Engineer: What is the target, and where does the binder sit?

Analyst: It is a LysR-family helix-turn-helix regulatory protein from Alphaproteobacteria, possibly just one domain. The site is a helical surface mixing hydrophobic and charged side chains, and the binder is a nanobody. All structures and binding effects here are computed, not measured.

Engineer: The target sequence is: MLVRHLSYFVALAREQHFARAANACAISQPTLSAAIARLESDLSTPLVRRGRRFEGLTPEGERLLEWARGVVADYERLCGDLQGMRGRV

The starting nanobody is: EVQLVESGGGLVQPGGSLRLSCAASGFPYGATYDSWVRQAPGKGLEWIGRILTIFAISYNPSLQSLVTISRDNSKNTLYLQMNSLRAEDTATYYCAREDLSGRSSMDYWGQGTTVTVSS

Here is the predicted structure of the unmutated complex.
Amino acid sequence: MLVRHLSYFVALAREQHFARAANACAISQPTLSAAIARLESDLSTPLVRRGRRFEGLTPEGERLLEWARGVVADYERLCGDLQGMRGRV
Amino acid sequence: EVQLVESGGGLVQPGGSLRLSCAASGFPYGATYDSWVRQAPGKGLEWIGRILTIFAISYNPSLQSLVTISRDNSKNTLYLQMNSLRAEDTATYYCAREDLSGRSSMDYWGQGTTVTVSS
């Protein structure tokens, strides 16, 4: 499970549209769909409801979303902290 | 109280570079949709780009080669790096943040910082 895939999931949940979420991430829609499928496989549960288009999150997806927003924010904070350490004398 | 404050604007020569900052305070913790937008004198708003996460950044195609958006969550600061500046890049630059806490259509804007590109 990759932080990148959690970021794509957060974008999908925000845009509520596969094509718009892929655009927000500057990736192709097939790449976005594959990342979501990988998350579902890694967690052994469906996270999104879909037919021909995005139809919302599953209850498990809703629970993951809150956690994922924090994880990606923490990752970005850590990246900033480490860069700050490298810049110190 | 939530607040966005831009800084780093000023006078720069053509071909130069400049980094703008947007300091955020008072917002709930978590991934946020942050944008840079500019307005040249006498013109409408032009979207520059936005960031949701470091893996979810998108740009206006006409500006993509000239700008880089980044964010440092340890400093609660959004950045816009601009390179190879030209007179046409003279504008007031704004940052904006979408409220993702369950409220729809609520945006927060900074007051803007002015960049002037002149010989």

Numbering is sequential along each chain, not by antibody convention. Each round edits the parent, the best nanobody so far.

Round one makes Tyr29→Phe, Phe55→Arg, Ser58→Gly and Leu100→Asp. In CDR1, Tyr29 hydrogen-bonds to target Ala73 and Asp74. In CDR2, Phe55 rests against target Val3, Arg4, Ser7 and Tyr75, and Ser58 against target Ala24. In CDR3, Leu100 meets target Arg14. What happens?

Analyst: Predicted binding is far weaker, with no reliable pose, so the parent stays. Putting arginine beside target Arg4 may replace aromatic packing with repulsion, though simultaneous edits obscure the cause.

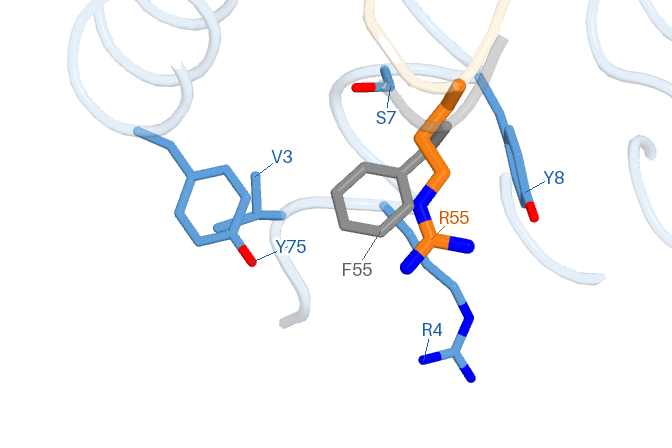
Phe55→Arg near target Val3, Arg4 and Tyr75, with the old side chain gray, the new one orange and target residues blue. Dashes in these pictures mark polar contacts in a single prediction; a bond that most other predictions lack is treated as absent in the text.

Engineer: Round two tries Tyr29→Trp, Ile54→Tyr, Phe55→Glu and Ser58→Arg. Ile54 lies against target Tyr75 and Glu76, beside Phe55's patch.

Analyst: The modelled interface deteriorates sharply, and placement is uncertain. Glutamate could complement target Arg4, but probably cannot replace a ring's packing.

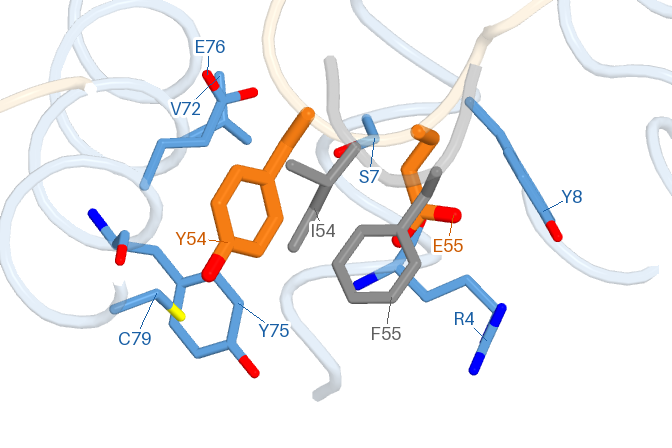
Phe55→Glu and Ile54→Tyr, overlaid on the parent's pose near target Arg4, Tyr75 and Glu76.

Engineer: What about Ala31→Asn, Ile54→Val, Ile57→Phe and Leu100→Asp? Ala31 and Ile57 make backbone hydrogen bonds to target Arg69 and Ala24, respectively.

Analyst: They are expected to hurt badly, even with Phe55 intact. No dependable pose emerges to explain why.

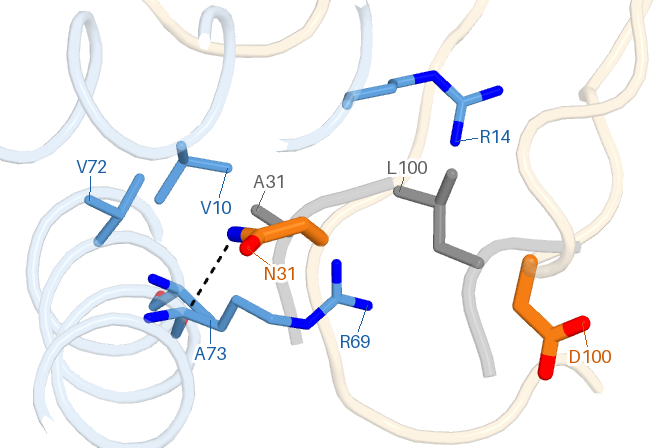
Ala31→Asn and Leu100→Asp beside target Arg14 and Arg69.

Engineer: Round four brings Ala31→Gln, Thr53→Asn, Phe55→Gln and Leu100→Tyr. Thr53 hydrogen-bonds to target Ser7 and touches target Val72.

Analyst: This set is predicted to impair binding greatly, leaving the pose unresolved. Amides at 53 and 55 may offer too little nonpolar surface for the target's valines.

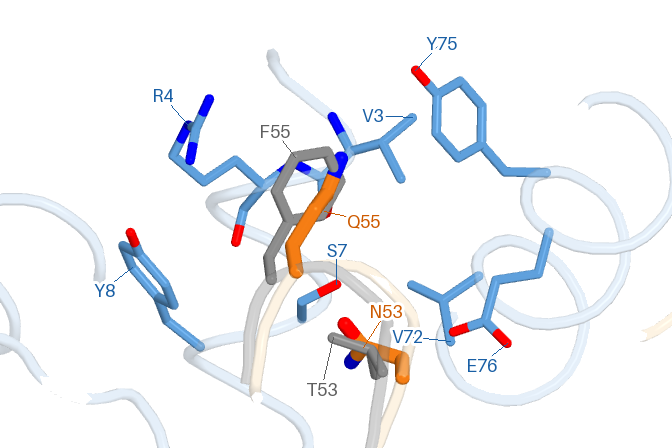
Phe55→Gln and Thr53→Asn, overlaid on the parent's pose near target Ser7, Val72 and Tyr75.

Engineer: Next come Tyr33→His, Arg50→His, Leu52→His and Phe55→Asn. Tyr33 hydrogen-bonds to target Glu15, which also forms a salt bridge with binder Arg50. Leu52 covers target Val10 and Ala11.

Analyst: Predicted binding is much weaker, without a credible placement. Histidine, mostly neutral yet polar, probably replaces neither arginine's charge nor leucine's hydrophobic surface.

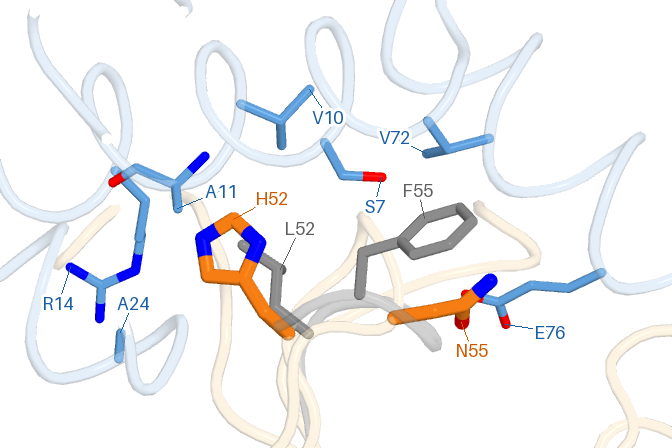
Phe55→Asn and Leu52→His, overlaid on the parent's pose near target Ser7, Val10 and Ala11.

Engineer: Round six makes Thr32→Ser, Ile54→Lys, Ala56→Val and Ser58→Asn. Thr32 has no lasting contact. Ile54 touches target Tyr75 and Glu76, Ala56 target Cys25, and Ser58 target Ala24.

Analyst: The modelled interface improves, and all four edits enter the parent. Lys54 keeps the old contacts and reaches target Cys79. Val56 spreads across target Ser7, Ala11, Ala24 and Cys25, while Asn58 hydrogen-bonds to that Ala24's backbone. Binder Tyr33 and Thr53 gain contact with target Val10 as Leu52 loses it, and Tyr33 gives up its hydrogen bond to target Glu15. Fuller packing and the new bond plausibly outweigh the losses, but no edit is isolated.

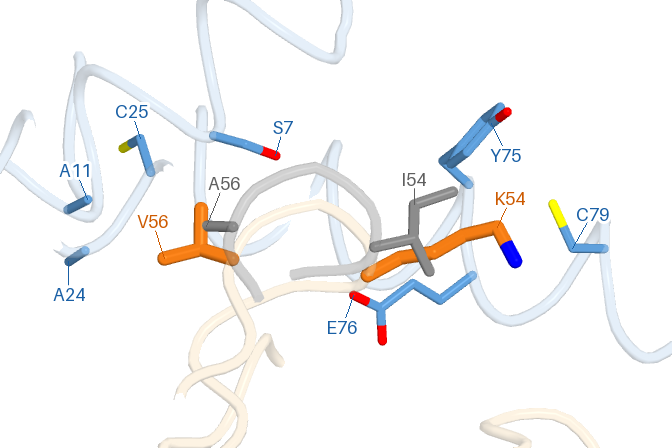
Ile54→Lys and Ala56→Val among target Ala11, Ala24, Cys25, Glu76 and Cys79.

Engineer: How do Tyr33→Asp, Thr53→Asn, Ile57→Met and Glu98→Trp fare? Tyr33 and Thr53 share target Val10, Ile57 grazes target Ala24, and Glu98 forms a salt bridge with target Arg14.

Analyst: They are expected to hurt severely, and the binder has no settled position. Losing the salt bridge and the packing around target Val10 could both contribute.

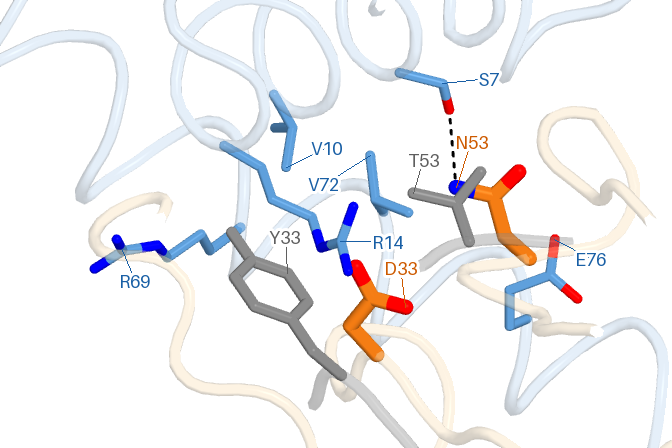
Thr53→Asn and Tyr33→Asp near target Ser7, Val10 and Arg14.

Engineer: Round eight has Ala31→Leu, Lys54→Glu, Asn58→Asp and Arg103→Ser. Ala31 contacts target Arg69 and Val72, Lys54 lies along target Glu76, and Asn58 bonds to target Ala24. Arg103 has no regular partner.

Analyst: Predicted binding is far weaker, with no trustworthy pose. Glu54 may repel target Glu76, and Asp58's side chain cannot donate a hydrogen bond as asparagine can.

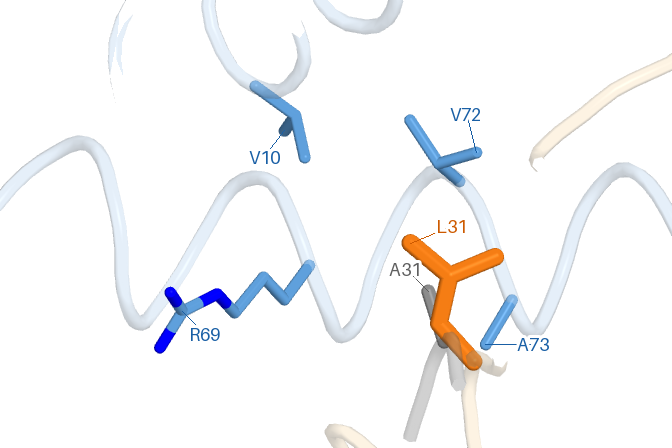
Ala31→Leu beside target Val10, Arg69 and Val72.

Engineer: And Tyr33→Phe, Arg50→Gly, Phe55→His and Leu100→Asp? Arg50 pairs with target Glu15 but sits near the like-charged target Arg14. Leu100 now only brushes target Arg69.

Analyst: The modelled interface deteriorates greatly, and its geometry is unclear. Glycine removes possible repulsion, but sacrificing the salt bridge may cost more.

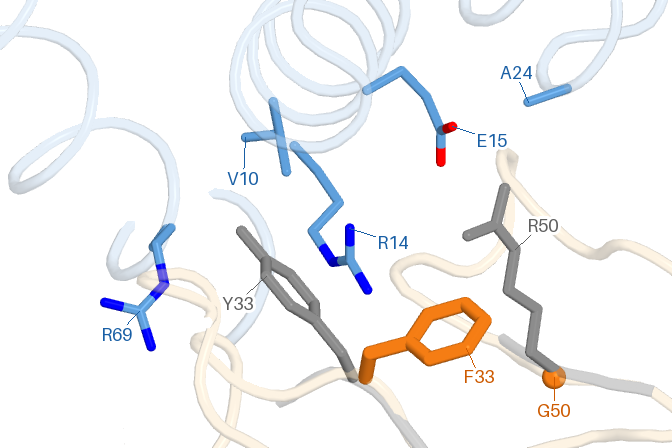
Tyr33→Phe and Arg50→Gly, overlaid on the parent's pose near target Arg14 and Glu15.

Engineer: Round ten tries Arg50→Tyr, Phe55→Thr, Asn58→Trp and Glu98→Trp. Their target partners include Glu15, Tyr75, Ala24 and Arg14, respectively.

Analyst: These are predicted to impair binding heavily. The nanobody moves elsewhere: Tyr50 hydrogen-bonds to target Glu40 and Val48, Thr55 meets target Ser44, Trp58 meets target Pro46 and Arg49, and Trp98 touches the target's own Arg50. Removing two salt bridges and the ring probably undermines the original placement.

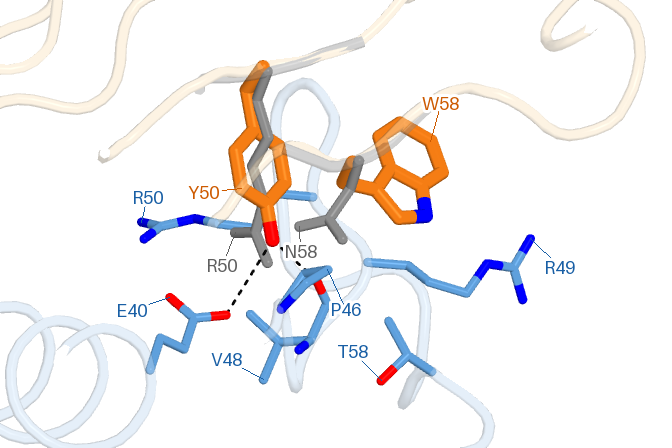
Arg50→Tyr and Asn58→Trp near target Glu40, Pro46 and Arg49, with the parent overlaid on the variant's pose.

Engineer: Next are Gly30→Leu, Phe55→Ser, Val56→Leu and Asn58→Trp. Gly30 skims target Arg69 and Ala73, and Val56 nestles by target Ala11 and Cys25.

Analyst: Predicted binding is much weaker, and no clear pose forms. Leucine may crowd the space valine fills, though losing Phe55 could be enough.

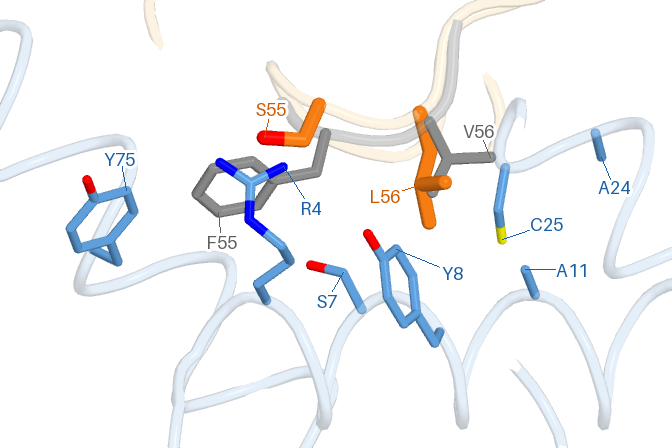
Val56→Leu and Phe55→Ser, overlaid on the parent's pose near target Ala11, Cys25 and Tyr75.

Engineer: Round twelve makes Gly30→Glu, Ala31→Asp, Tyr33→His and Phe55→Met. The CDR1 positions face target Arg69, Val72 and Val10, while Phe55 leans on target Tyr75.

Analyst: The set is expected to hurt greatly, leaving placement doubtful. Acids might seem suited to target Arg69, but burying one beside the valines may be costly.

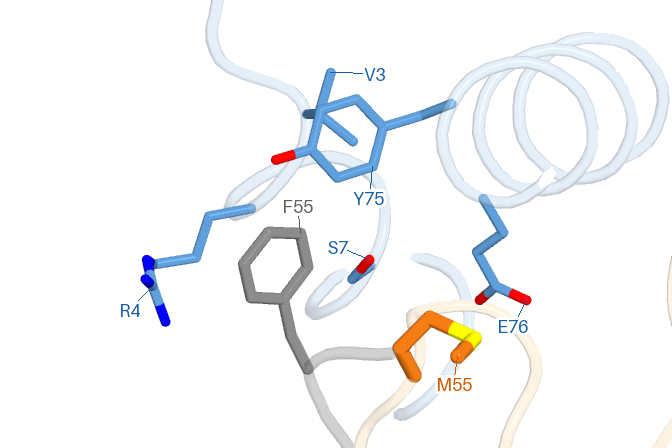
Phe55→Met, overlaid on the parent's pose near target Val3, Arg4 and Tyr75.

Engineer: What of Tyr29→Phe, Tyr33→Phe, Lys54→Ile and Asn58→Ser? Tyr29 hydrogen-bonds to target Asp74, Tyr33 covers target Val10 and Arg14, and the other edits restore starting residues.

Analyst: The modelled interface deteriorates markedly, with no convincing arrangement. Losing Tyr29's hydroxyl may matter, as may undoing the contacts gained at 54 and 58.

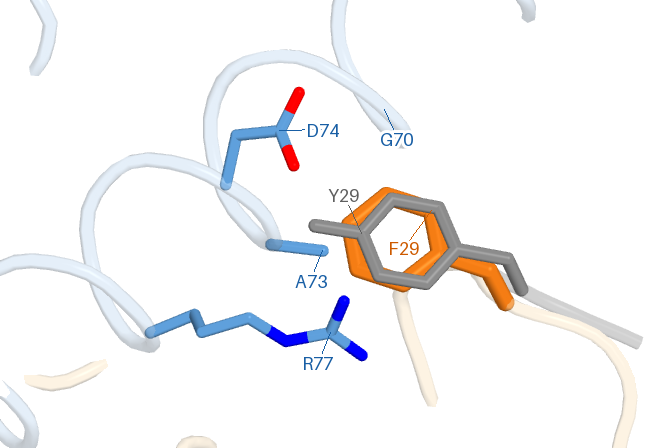
Tyr29→Phe beside target Ala73, Asp74 and Arg77.

Engineer: Round fourteen combines Ala31→Leu, Thr53→Asn, Lys54→Glu and Arg103→Ser. Thr53 sits against target Ser7, Val10 and Val72, and Lys54 against target Tyr75, Glu76 and Cys79.

Analyst: Predicted binding is far weaker, and the pose shifts. Leu31 touches target Arg69 without the backbone bond. Asn53 hydrogen-bonds to target Ser7 and Glu76 but leaves the valines, and Glu54 merely grazes target Tyr75. Binder Asn58 also loses its hydrogen bond. The new polar contact apparently cannot offset lost packing and possible repulsion between acids.

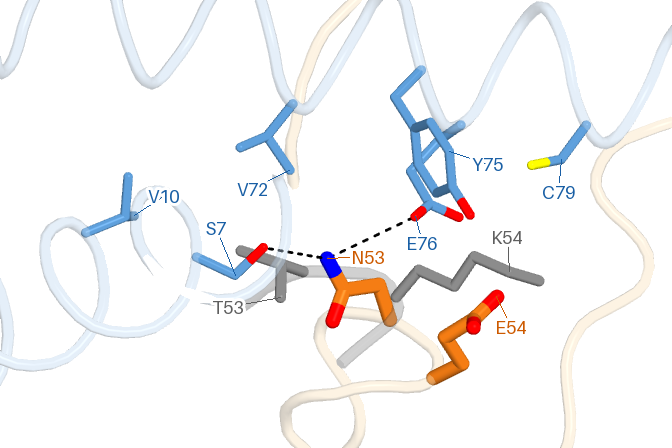
Thr53→Asn and Lys54→Glu near target Ser7, Tyr75 and Glu76.

Engineer: Round fifteen tries Leu52→Val, Lys54→Arg, Phe55→Leu and Asn58→Pro. Leu52 rests on target Ala11 and Arg14, Lys54 and Phe55 share target Tyr75, and Asn58 bonds to target Ala24.

Analyst: These are expected to hurt badly, and the placement is unreliable. Smaller side chains at 52 and 55 may leave gaps, and proline cannot supply asparagine's hydrogen bond.

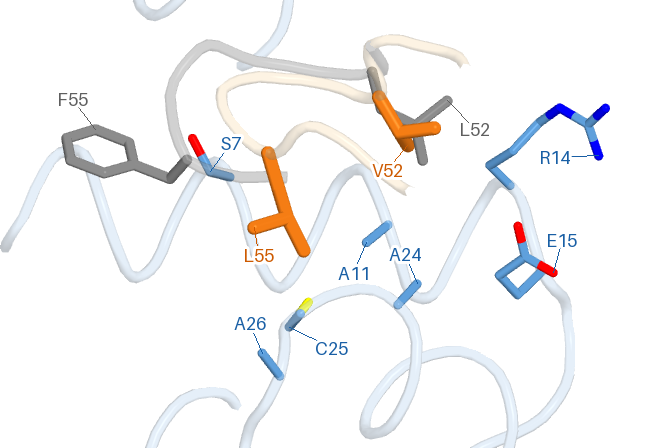
Phe55→Leu and Leu52→Val, overlaid on the parent's pose near target Ser7, Ala11 and Arg14.

Engineer: How about Ala31→Leu, Tyr33→Phe, Val56→Ser and Leu100→Met? Val56 spans target Ser7, Ala11, Ala24 and Cys25.

Analyst: They are predicted to impair binding sharply. Leu31 and Phe33 preserve the packing, though position 31 loses its backbone bonds, and Met100 stays peripheral. Ser56 retains only target Cys25. Binder Ile57 regains its backbone bond, but Phe55 loses target Val3, and binder Asn73 its bond to target Ala73. Reduced packing at 56 is a plausible contributor.

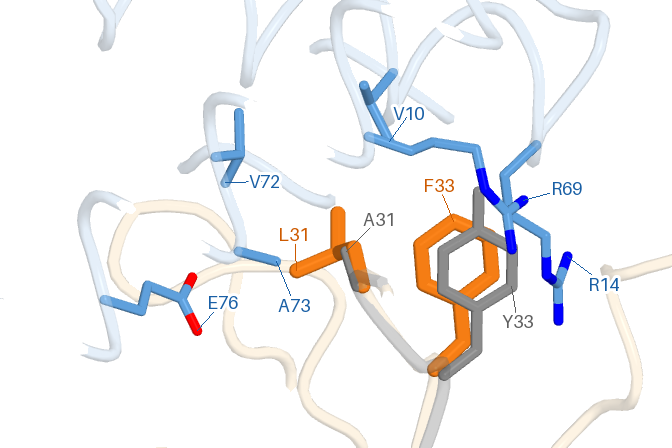
Ala31→Leu and Tyr33→Phe near target Val10, Arg14, Arg69 and Val72.

Engineer: Round seventeen makes Pro28→Thr, Ala31→Phe, Tyr33→Val and Arg103→Ser. Ala31 meets target Arg69 and Val72, and Tyr33 target Val10 and Arg14. The others have no lasting contacts.

Analyst: Predicted binding is stronger, and all four edits join the parent. Phe31 lies against target Val10 and Arg69 but loses the backbone bonds, while Val33 keeps only target Arg14. Thr28 and Ser103 have no regular partners. Binder Leu52 regains target Val10 as Thr53 leaves it, and Tyr29 recovers a hydrogen bond to target Ala73. A ring at 31 and a smaller neighbour at 33 may fit this surface better together.

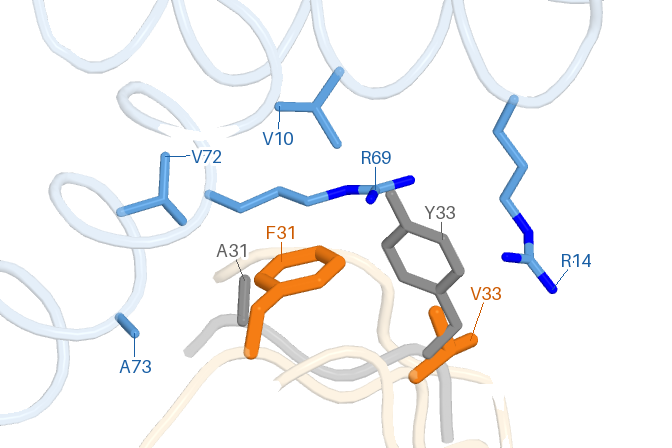
Ala31→Phe and Tyr33→Val near target Val10, Arg14 and Arg69.

Engineer: Next come Tyr29→Leu, Gly30→Tyr, Phe55→Tyr and Leu100→Tyr. Tyr29 bonds to target Ala73 and Asp74, Phe55 still meets target Val3 and Tyr75, and the others only skim the surface.

Analyst: The modelled interface deteriorates severely, with no dependable pose. Leucine lacks Tyr29's hydroxyl, and the new tyrosines may crowd the site.

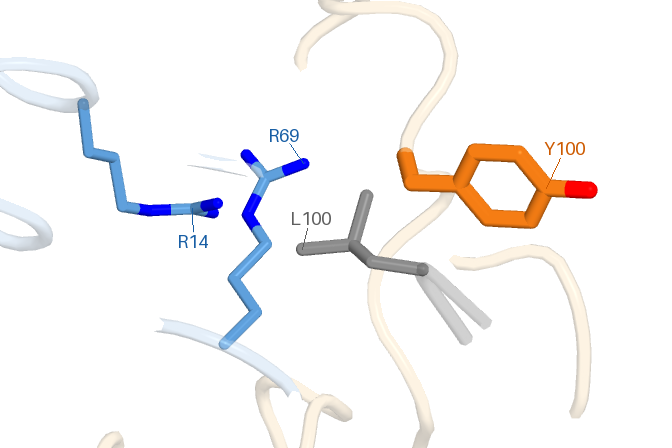
Leu100→Tyr, overlaid on the parent's pose near target Arg14 and Arg69.

Engineer: What about Tyr29→Arg, Val33→Trp, Leu52→Trp and Glu98→Tyr? Tyr29 lies against target Ala73 and Arg77, and the others all contact target Arg14.

Analyst: Predicted binding is far weaker, and the pose is unresolved. Arg29 may repel target Arg77, the tryptophans may not fit, and Tyr98 cannot form the salt bridge.

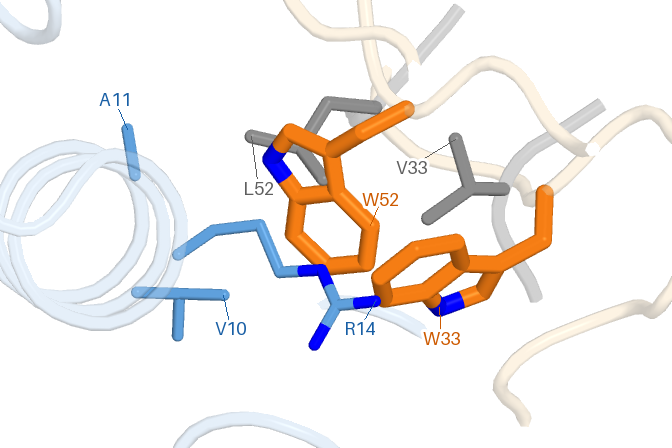
Leu52→Trp and Val33→Trp near target Val10, Ala11 and Arg14.

Engineer: Which design is best overall?

Analyst: Round seventeen's, which also carries round six's edits. It is predicted to be far better than the start, with moderate confidence in its interface. Its sequence is: EVQLVESGGGLVQPGGSLRLSCAASGFTYGFSVDSWVRQAPGKGLEWIGRILTKFVINYNPSLQSLVTISRDNSKNTLYLQMNSLRAEDTATYYCAREDLSGSSSMDYWGQGTTVTVSS

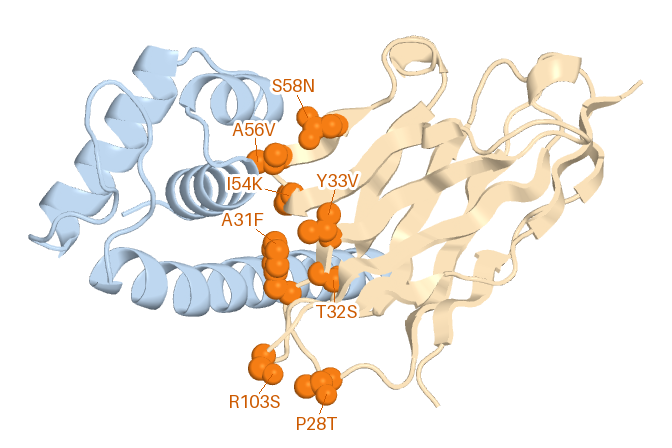
The final complex, with the target pale blue, the binder pale orange and side chains differing from the start as orange spheres.

Engineer: What does this target want from a binder?

Analyst: The predictions favor close nonpolar packing: Phe55 by target Val3 and Tyr75, Phe31 and Leu52 on target Val10, Val33 on target Arg14, and Val56 by target Ala11, Ala24 and Cys25. Around that, they favor hydrogen bonds from Tyr29, Thr53 and Asn58, and salt bridges from Arg50 to target Glu15 and Glu98 to target Arg14. Binder Lys54 and framework Arg71 and Asn73 engage target Glu76.

They disfavor an acid at 54, asparagine at 53, serine at 56, and replacing Tyr29, Phe55, Arg50 or Glu98. Because the edits come in groups, each single-position preference remains an inference.